Biochemist: The target is the thiamine biosynthesis protein ThiS from Actinomycetes: MELTVNGDTVQIDGPVDVPKLLAHMGFPDRGIAVAVDGVVRPKTLWSEEIGDYSEIDVLTAVQGG

The starting antibody Fv, numbered sequentially along each chain, is: VH: EVQLVQSGAEVKKPGASVKVSCKASGYTFTDYHYHWVRQAPGQGLEWIGYIEPKISLITYRRKFQGRVTMTADTSTSTVYMELSSLRSEDTAVYYCARRERSHLPGGLDYWGQGTLVTVSS VL: DVQVTQSPSSLSASVGDRVTITCRSSQSITSGYNFIFLSWYLHKPGKAPQLLIYETSTRHSGVPDRFSGSGSGTDFTLTISSLQPEDFATYYCQQQDSLRITFGQGTKVEIK

Computed backbone of the complex, before any changes:
């Protein structure tokens, strides 16, 4: 499957959820927010599968301009 | 003993492709990210991208997107980097290096010996 | 893209001198990431790069005590407390986040 993560193309085998993506890419699991296709995904929904061709943004939880 | 052993030097013409191998030994292959870094003559180190072989997670630096392909073969503990549409500015020593998969990653702690790729007409 | 700038680009020093190399990241804090991991490498012609320091200040296994790293925010320093003949090399800082790696342009240390 192919994703976009912070503007970069990422290729990955099989379906993933947010925790798996963060772990295999080496993102921290704290102090961040994750948006999927422009919509912030609350942590209670991080176990939902990420769709093919999704656009993922990983940001700090407190963002200044 | 941890080792990363790369394939031998290559001489290529512009427009050709090159595929460099990097064979790992002495540790659990799938616990690491495998990075490719090059150094052109008179230049510094330039990062190309990495592969995480357990789920075949691949990220390329944008500059190389569309020209680079990274693959892994877990049965032989080998990673590969193929660079296509070669130009003279792709002449460089190409290194593979490992990084532990972790949210607090160490550095690139072991490097292959390097592979000289020469692109000349 | 985050840029990483080393200073100086080159230097000459005598054996026994204290050498300081600096590394500055262009946007680490203002880009919303607070988890910059900075590493230092030594590279000699004809050899693979060698990891010296990771996580800003932690020496890699087997690295002599004369090498130390420090820094915070956007400014980081590699110090060689007493330069040895084998320390002639080019030194690279490397910023890494969870997405990508960026190398500094290198600092060439010439002994004499």

Structural biologist: All structures and outcomes here are computed predictions, judged at the binding interface, and none is a measurement.

Biochemist: What does heavy I55V, in CDR-H2, do?

Structural biologist: It ranks worse, so the start remains the reference. Heavy Ile55 rests against target Ile12 and His24 and forms a backbone hydrogen bond with target Asp13. Valine is a methyl group shorter, but this candidate has no reliable pose to show what changes.

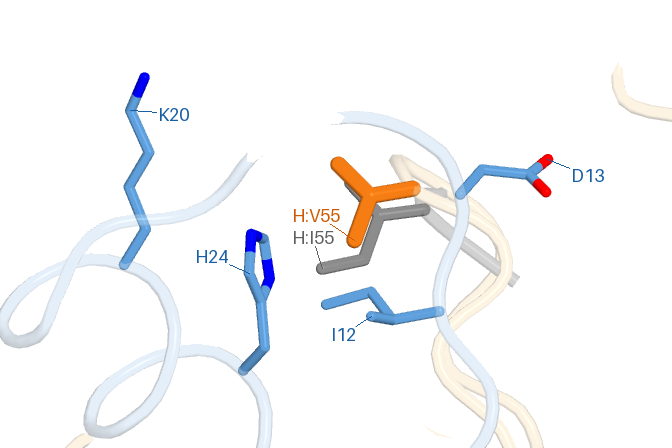
Heavy I55V, with the old side chain gray, the new one orange, and target Ile12, Asp13, Lys20 and His24 blue. Throughout, dashed lines are the polar contacts of just the one model drawn; a bond that most other predictions lack is treated as absent in the text.

Biochemist: And heavy I55V together with heavy Y50S?

Structural biologist: That ranks better and becomes the reference. Heavy Val55 keeps isoleucine's contacts. Heavy Tyr50 only grazes target Met25, and serine has no stable partner. The pose shifts: heavy Arg101 reaches target Ala23, and heavy His103 reaches target Pro19 and Ala23, while heavy His33, Leu57 and Ile58 lose target Met25, Val10 and Gln11, respectively. Only Y50S separates this candidate from the previous one, so the smaller residue helps here, perhaps by letting the antibody resettle.

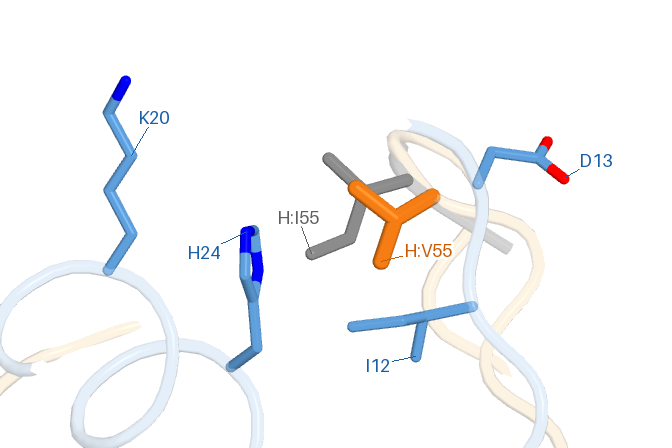
Heavy I55V beside target Ile12, Asp13, Lys20 and His24.

Biochemist: How about heavy H33N with heavy H103V?

Structural biologist: The pair ranks far worse. In the reference, heavy His33 in CDR-H1 hydrogen-bonds to the backbone of target His24, and heavy His103 in CDR-H3 lies against target Pro19, Leu22, Ala23 and Asp29. Shorter side chains may fail to reach, but the pose is uncertain and neither replacement is isolated.

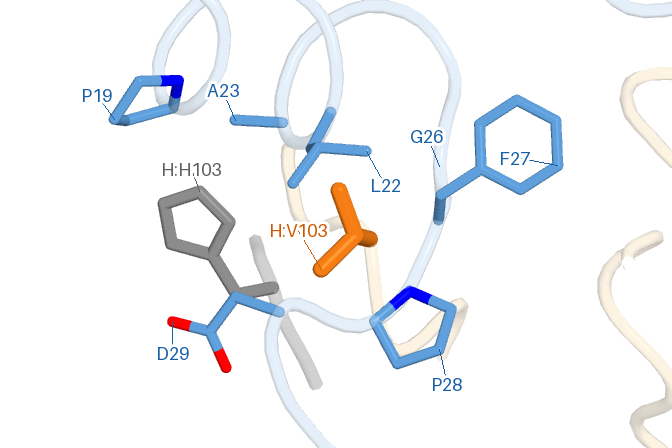
Heavy H103V near target Pro19, Leu22, Ala23 and Asp29.

Biochemist: What happens with heavy L57F?

Structural biologist: It is predicted to weaken binding greatly. Heavy Leu57 in CDR-H2 fits against target Ile12, His24 and Met25. Phenylalanine is also hydrophobic, but its rigid ring may be too bulky there. No dependable pose confirms that.

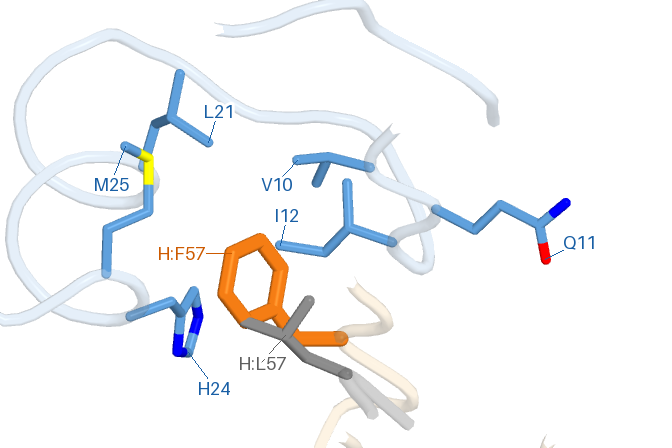
Heavy L57F among target Val10, Ile12, His24 and Met25.

Biochemist: What about heavy R101L plus light L99F?

Structural biologist: This candidate ranks worse. Heavy Arg101 in CDR-H3 leans on target Ala23 and His24, whereas leucine makes no lasting contact. In CDR-L3, light Phe99 keeps leucine's contact with target Met25 and adds Asp8, but light Ser98 loses its hydrogen bond to the target Met25 backbone. The losses may outweigh the added packing.

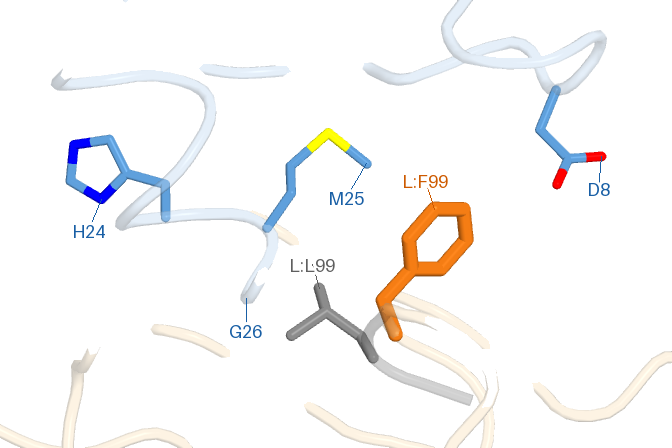
Light L99F with target Asp8, His24, Met25 and Gly26.

Biochemist: And heavy H103T with light F35V?

Structural biologist: They rank far worse, with no trustworthy pose. Light Phe35 in CDR-L1 covers a largely hydrophobic target patch of Phe27, Pro28, Ile32, Val58, Leu59 and Thr60, while heavy His103 packs around target Ala23. Both replacements trade a ring for a small branched side chain, so either could cost packing.

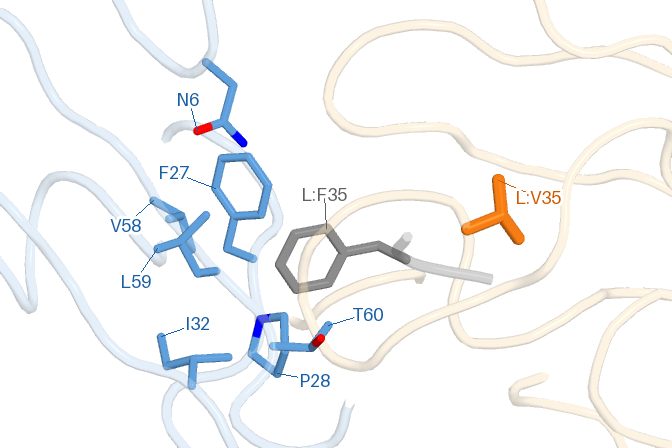
Light F35V facing target Phe27, Pro28, Ile32 and Val58.

Biochemist: How does heavy H103F fare?

Structural biologist: Predicted binding weakens sharply, and the antibody cannot be placed reliably. A ring alone seems insufficient beside target Pro19, Leu22, Ala23 and Asp29. Histidine's smaller size or polar nitrogens may matter.

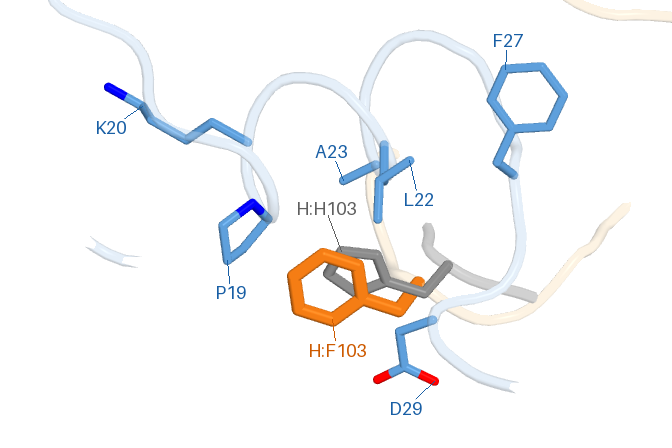
Heavy H103F alongside target Pro19, Leu22, Ala23 and Asp29.

Biochemist: What of light Y33N combined with light L99V?

Structural biologist: The combination ranks far worse. Light Tyr33 in CDR-L1 touches target Asn6 and Leu59 and hydrogen-bonds to target Asp57, while light Leu99 meets target Met25. Both side chains shrink, but the pose is unresolved and their effects cannot be separated.

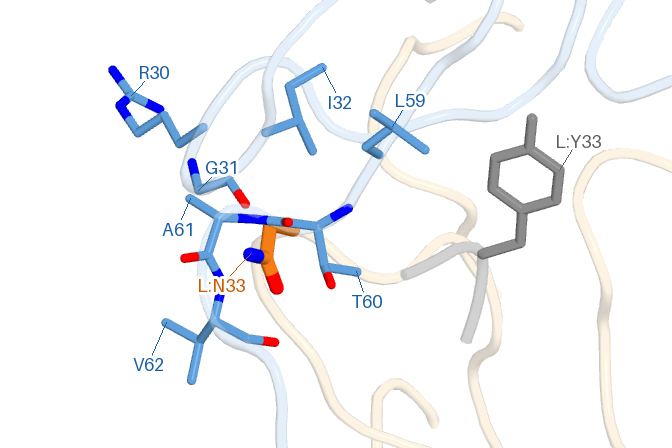
Light Y33N near target Ile32, Leu59 and Thr60.

Biochemist: And light Y33N with light F35W?

Structural biologist: That ranks worse. Light Asn33 merely brushes target Asn6, Phe27 and Val58. Light Trp35 keeps target Phe27, Pro28, Ile32 and Thr60 but loses Val58 and Leu59, and light Gly32 loses its backbone hydrogen bond with target Thr60. The larger ring may fit less well, though either replacement could be responsible.

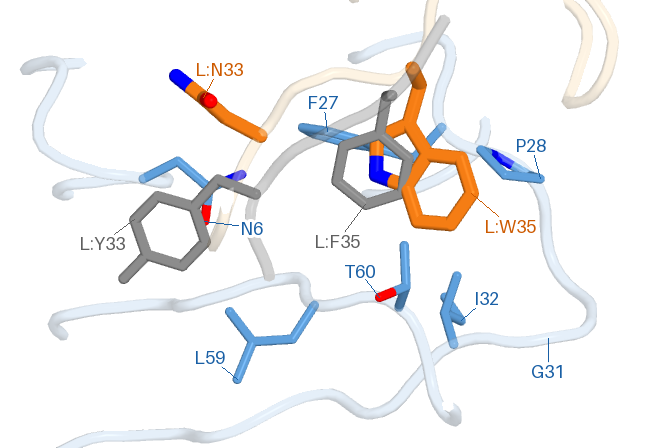
Light F35W and Y33N with target Asn6, Phe27, Pro28, Ile32 and Thr60.

Biochemist: What do heavy H103Y and light S98D do together?

Structural biologist: They are predicted to weaken binding substantially. Light Ser98 hydrogen-bonds to the target Met25 backbone and touches target Phe27. A charged aspartate may suit that spot poorly, and tyrosine may crowd the site of heavy His103. Without a credible pose, both ideas are conjecture.

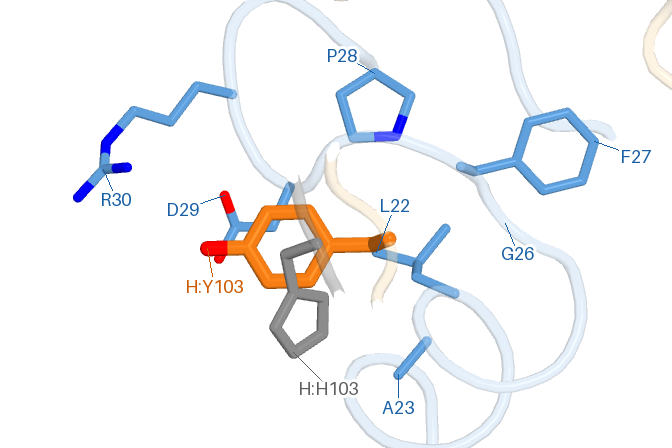
Heavy H103Y beside target Leu22, Ala23, Pro28 and Asp29.

Biochemist: How about light G32T with light F35V?

Structural biologist: This candidate ranks far worse and has no settled pose. Light Gly32 pairs its backbone with that of target Thr60, and threonine could restrict the loop's shape. Losing the light Phe35 ring could equally be the cause.

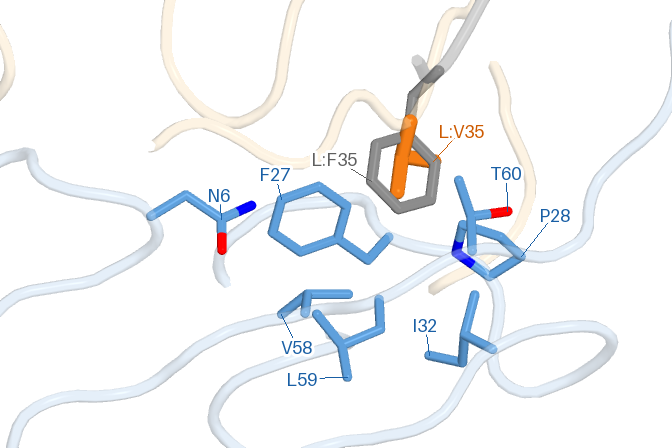
Light F35V with target Phe27, Ile32, Leu59 and Thr60.

Biochemist: And light F35V alone?

Structural biologist: It also ranks far worse, with uncertain placement. Valine probably cannot span the target patch from Phe27 to Leu59 as phenylalanine does. This replacement could account for both earlier pairs containing it, although its partners are not thereby shown to be harmless.

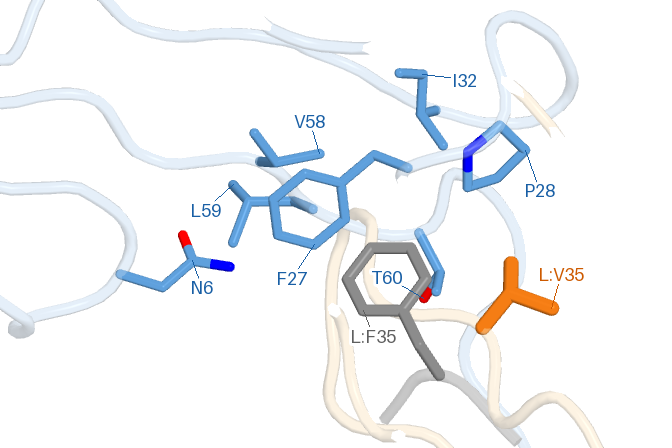
Light F35V beside target Phe27, Pro28, Val58 and Leu59.

Biochemist: What about heavy S50Y with heavy K54E?

Structural biologist: The pair ranks better and is carried forward as the reference. In CDR-H2, heavy Lys54 has no stable partner, whereas glutamate lies against target His24. The restored heavy Tyr50 grazes target Met25. The pose shifts, bringing heavy His33, Val55 and Leu57 onto target Met25, Lys20 and Val10, respectively. Heavy Ser56 loses its hydrogen bond to target Asp13, heavy Arg101 leaves target Ala23, and heavy His103 leaves target Pro19.

Only K54E distinguishes this candidate from heavy I55V alone, so glutamate helps in that background. Its negative charge may suit the surroundings of target Lys20 and His24.

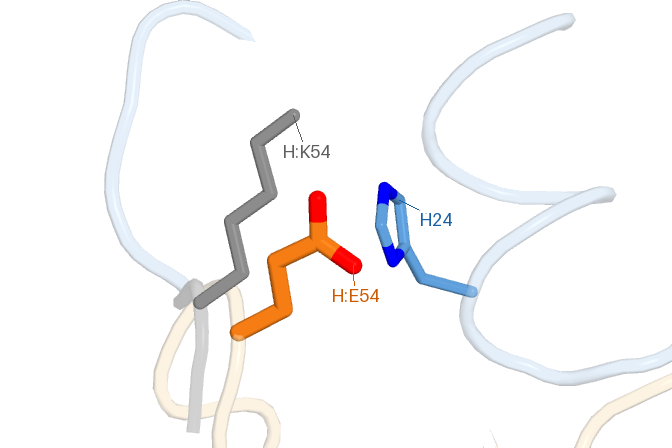
Heavy K54E next to target His24.

Biochemist: How do heavy E54S and heavy I58T fare?

Structural biologist: They rank far worse. Heavy Ser54 gains a hydrogen bond to target His24, and heavy Thr58 keeps isoleucine's backbone bond with target Gln11. However, heavy Glu52 and Arg101 lose their hydrogen bonds to target His24, and heavy Val55 leaves target Lys20. The new bond apparently cannot offset the disturbed network.

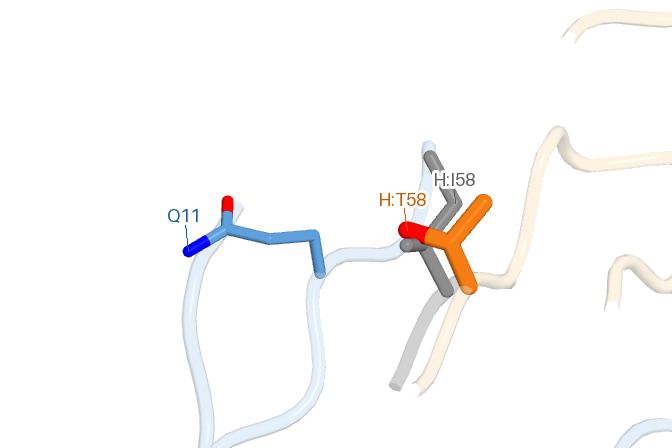
Heavy I58T beside target Gln11.

Biochemist: And heavy H33L with heavy I58N?

Structural biologist: Binding is predicted to weaken greatly, and no clear pose emerges. Leucine cannot reproduce the side-chain hydrogen bond from heavy His33 to the target His24 backbone. Heavy Ile58 holds target Gln11 through its backbone, which asparagine might position differently. Either could contribute.

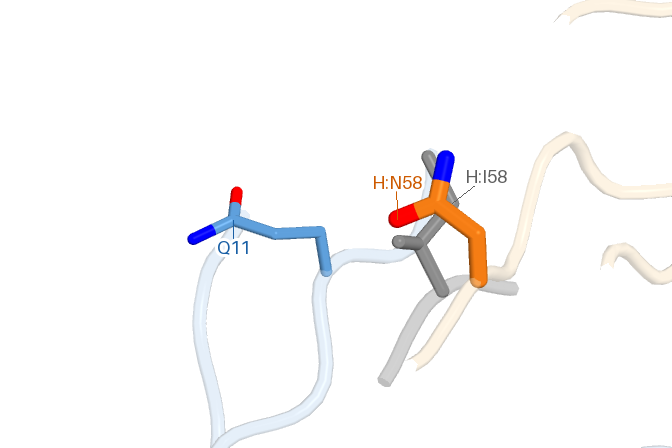
Heavy I58N next to target Gln11.

Biochemist: What does heavy E54N do?

Structural biologist: It ranks far worse, without a reliable pose. Asparagine is neutral and shorter than the glutamate resting on target His24. Together with the lysine and serine candidates, this suggests that negative charge, reach or both matter here.

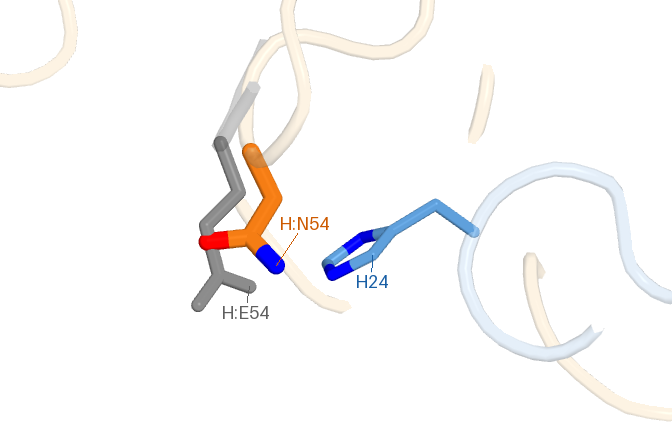
Heavy E54N with target His24.

Biochemist: What about light Y33N by itself?

Structural biologist: It is predicted to strengthen binding and joins the reference. Light Tyr33 lies against target Asn6 and Leu59, while asparagine only skims target Thr60. Light Phe35 now reaches target Leu59, light Leu99 reaches target Asn6, and light Ser98 packs against target Met25, although light Gly32 loses its backbone bond with target Thr60. Removing the ring may let these neighbours settle closer. The earlier candidates containing Y33N have another replacement and a different reference pose, which may explain the contrast.

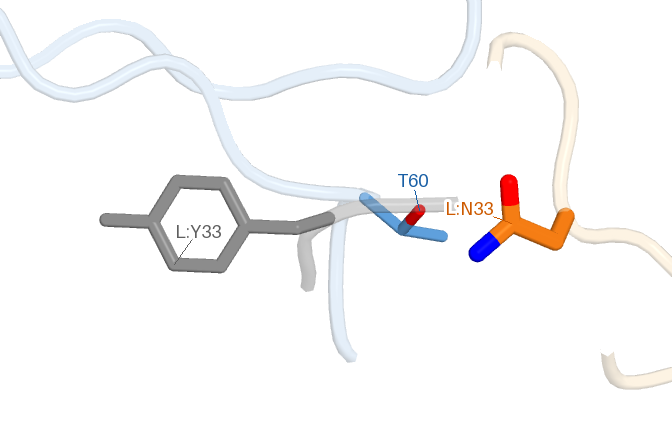
Light Y33N near target Thr60.

Biochemist: And heavy L57V?

Structural biologist: That ranks far worse and leaves the pose in doubt. Heavy Leu57 contacts target Val10, Ile12, His24 and Met25, and valine may fall short of them. Since phenylalanine also fares badly, leucine's shape seems to matter beyond its hydrophobicity.

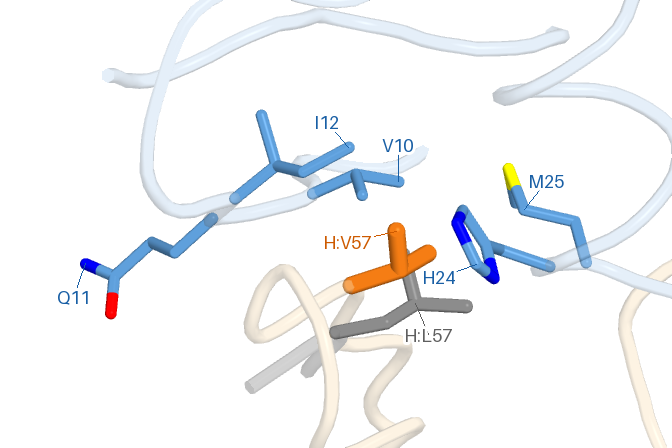
Heavy L57V among target Val10, Ile12, His24 and Met25.

Biochemist: Which candidate ranks best overall?

Structural biologist: The one carrying heavy K54E, heavy I55V and light Y33N, with heavy Tyr50 restored. It ranks far better than the start, and its interface is predicted with confidence. Its sequence is: VH: EVQLVQSGAEVKKPGASVKVSCKASGYTFTDYHYHWVRQAPGQGLEWIGYIEPEVSLITYRRKFQGRVTMTADTSTSTVYMELSSLRSEDTAVYYCARRERSHLPGGLDYWGQGTLVTVSS VL: DVQVTQSPSSLSASVGDRVTITCRSSQSITSGNNFIFLSWYLHKPGKAPQLLIYETSTRHSGVPDRFSGSGSGTDFTLTISSLQPEDFATYYCQQQDSLRITFGQGTKVEIK

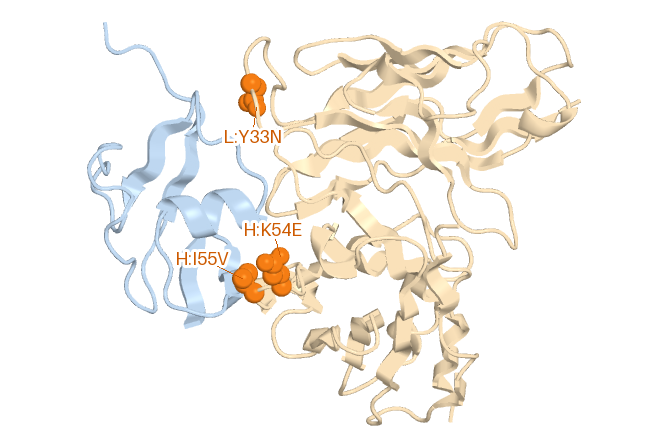
The whole final complex, with the target pale blue, the binder pale orange and the side chains that differ from the start as orange spheres.

Biochemist: So what does this target want from a binder?

Structural biologist: The predictions favor polar partners around target His24: heavy His33 and Glu52 for hydrogen bonds, with the long side chains of heavy Glu54 and Arg101 alongside. They favor leucine at heavy 57 against target Val10, Ile12 and Met25, and phenylalanine at light 35 on the hydrophobic patch around target Phe27. Heavy Val55 and Ile58 pair backbones with target Asp13 and Gln11, while heavy Arg62 and light Arg100 form salt bridges with target Asp8. Small, polar light Ser98 and hydrophobic light Leu99 meet target Met25, and heavy 103, now on target Pro28, does best as histidine.

They disfavor shrinking light 35, resizing heavy 57, replacing heavy His103, or putting a short neutral residue at heavy 54. Valine at heavy 55 and asparagine at light 33 appear in both better and worse candidates, so each needs judging together with the rest of the interface.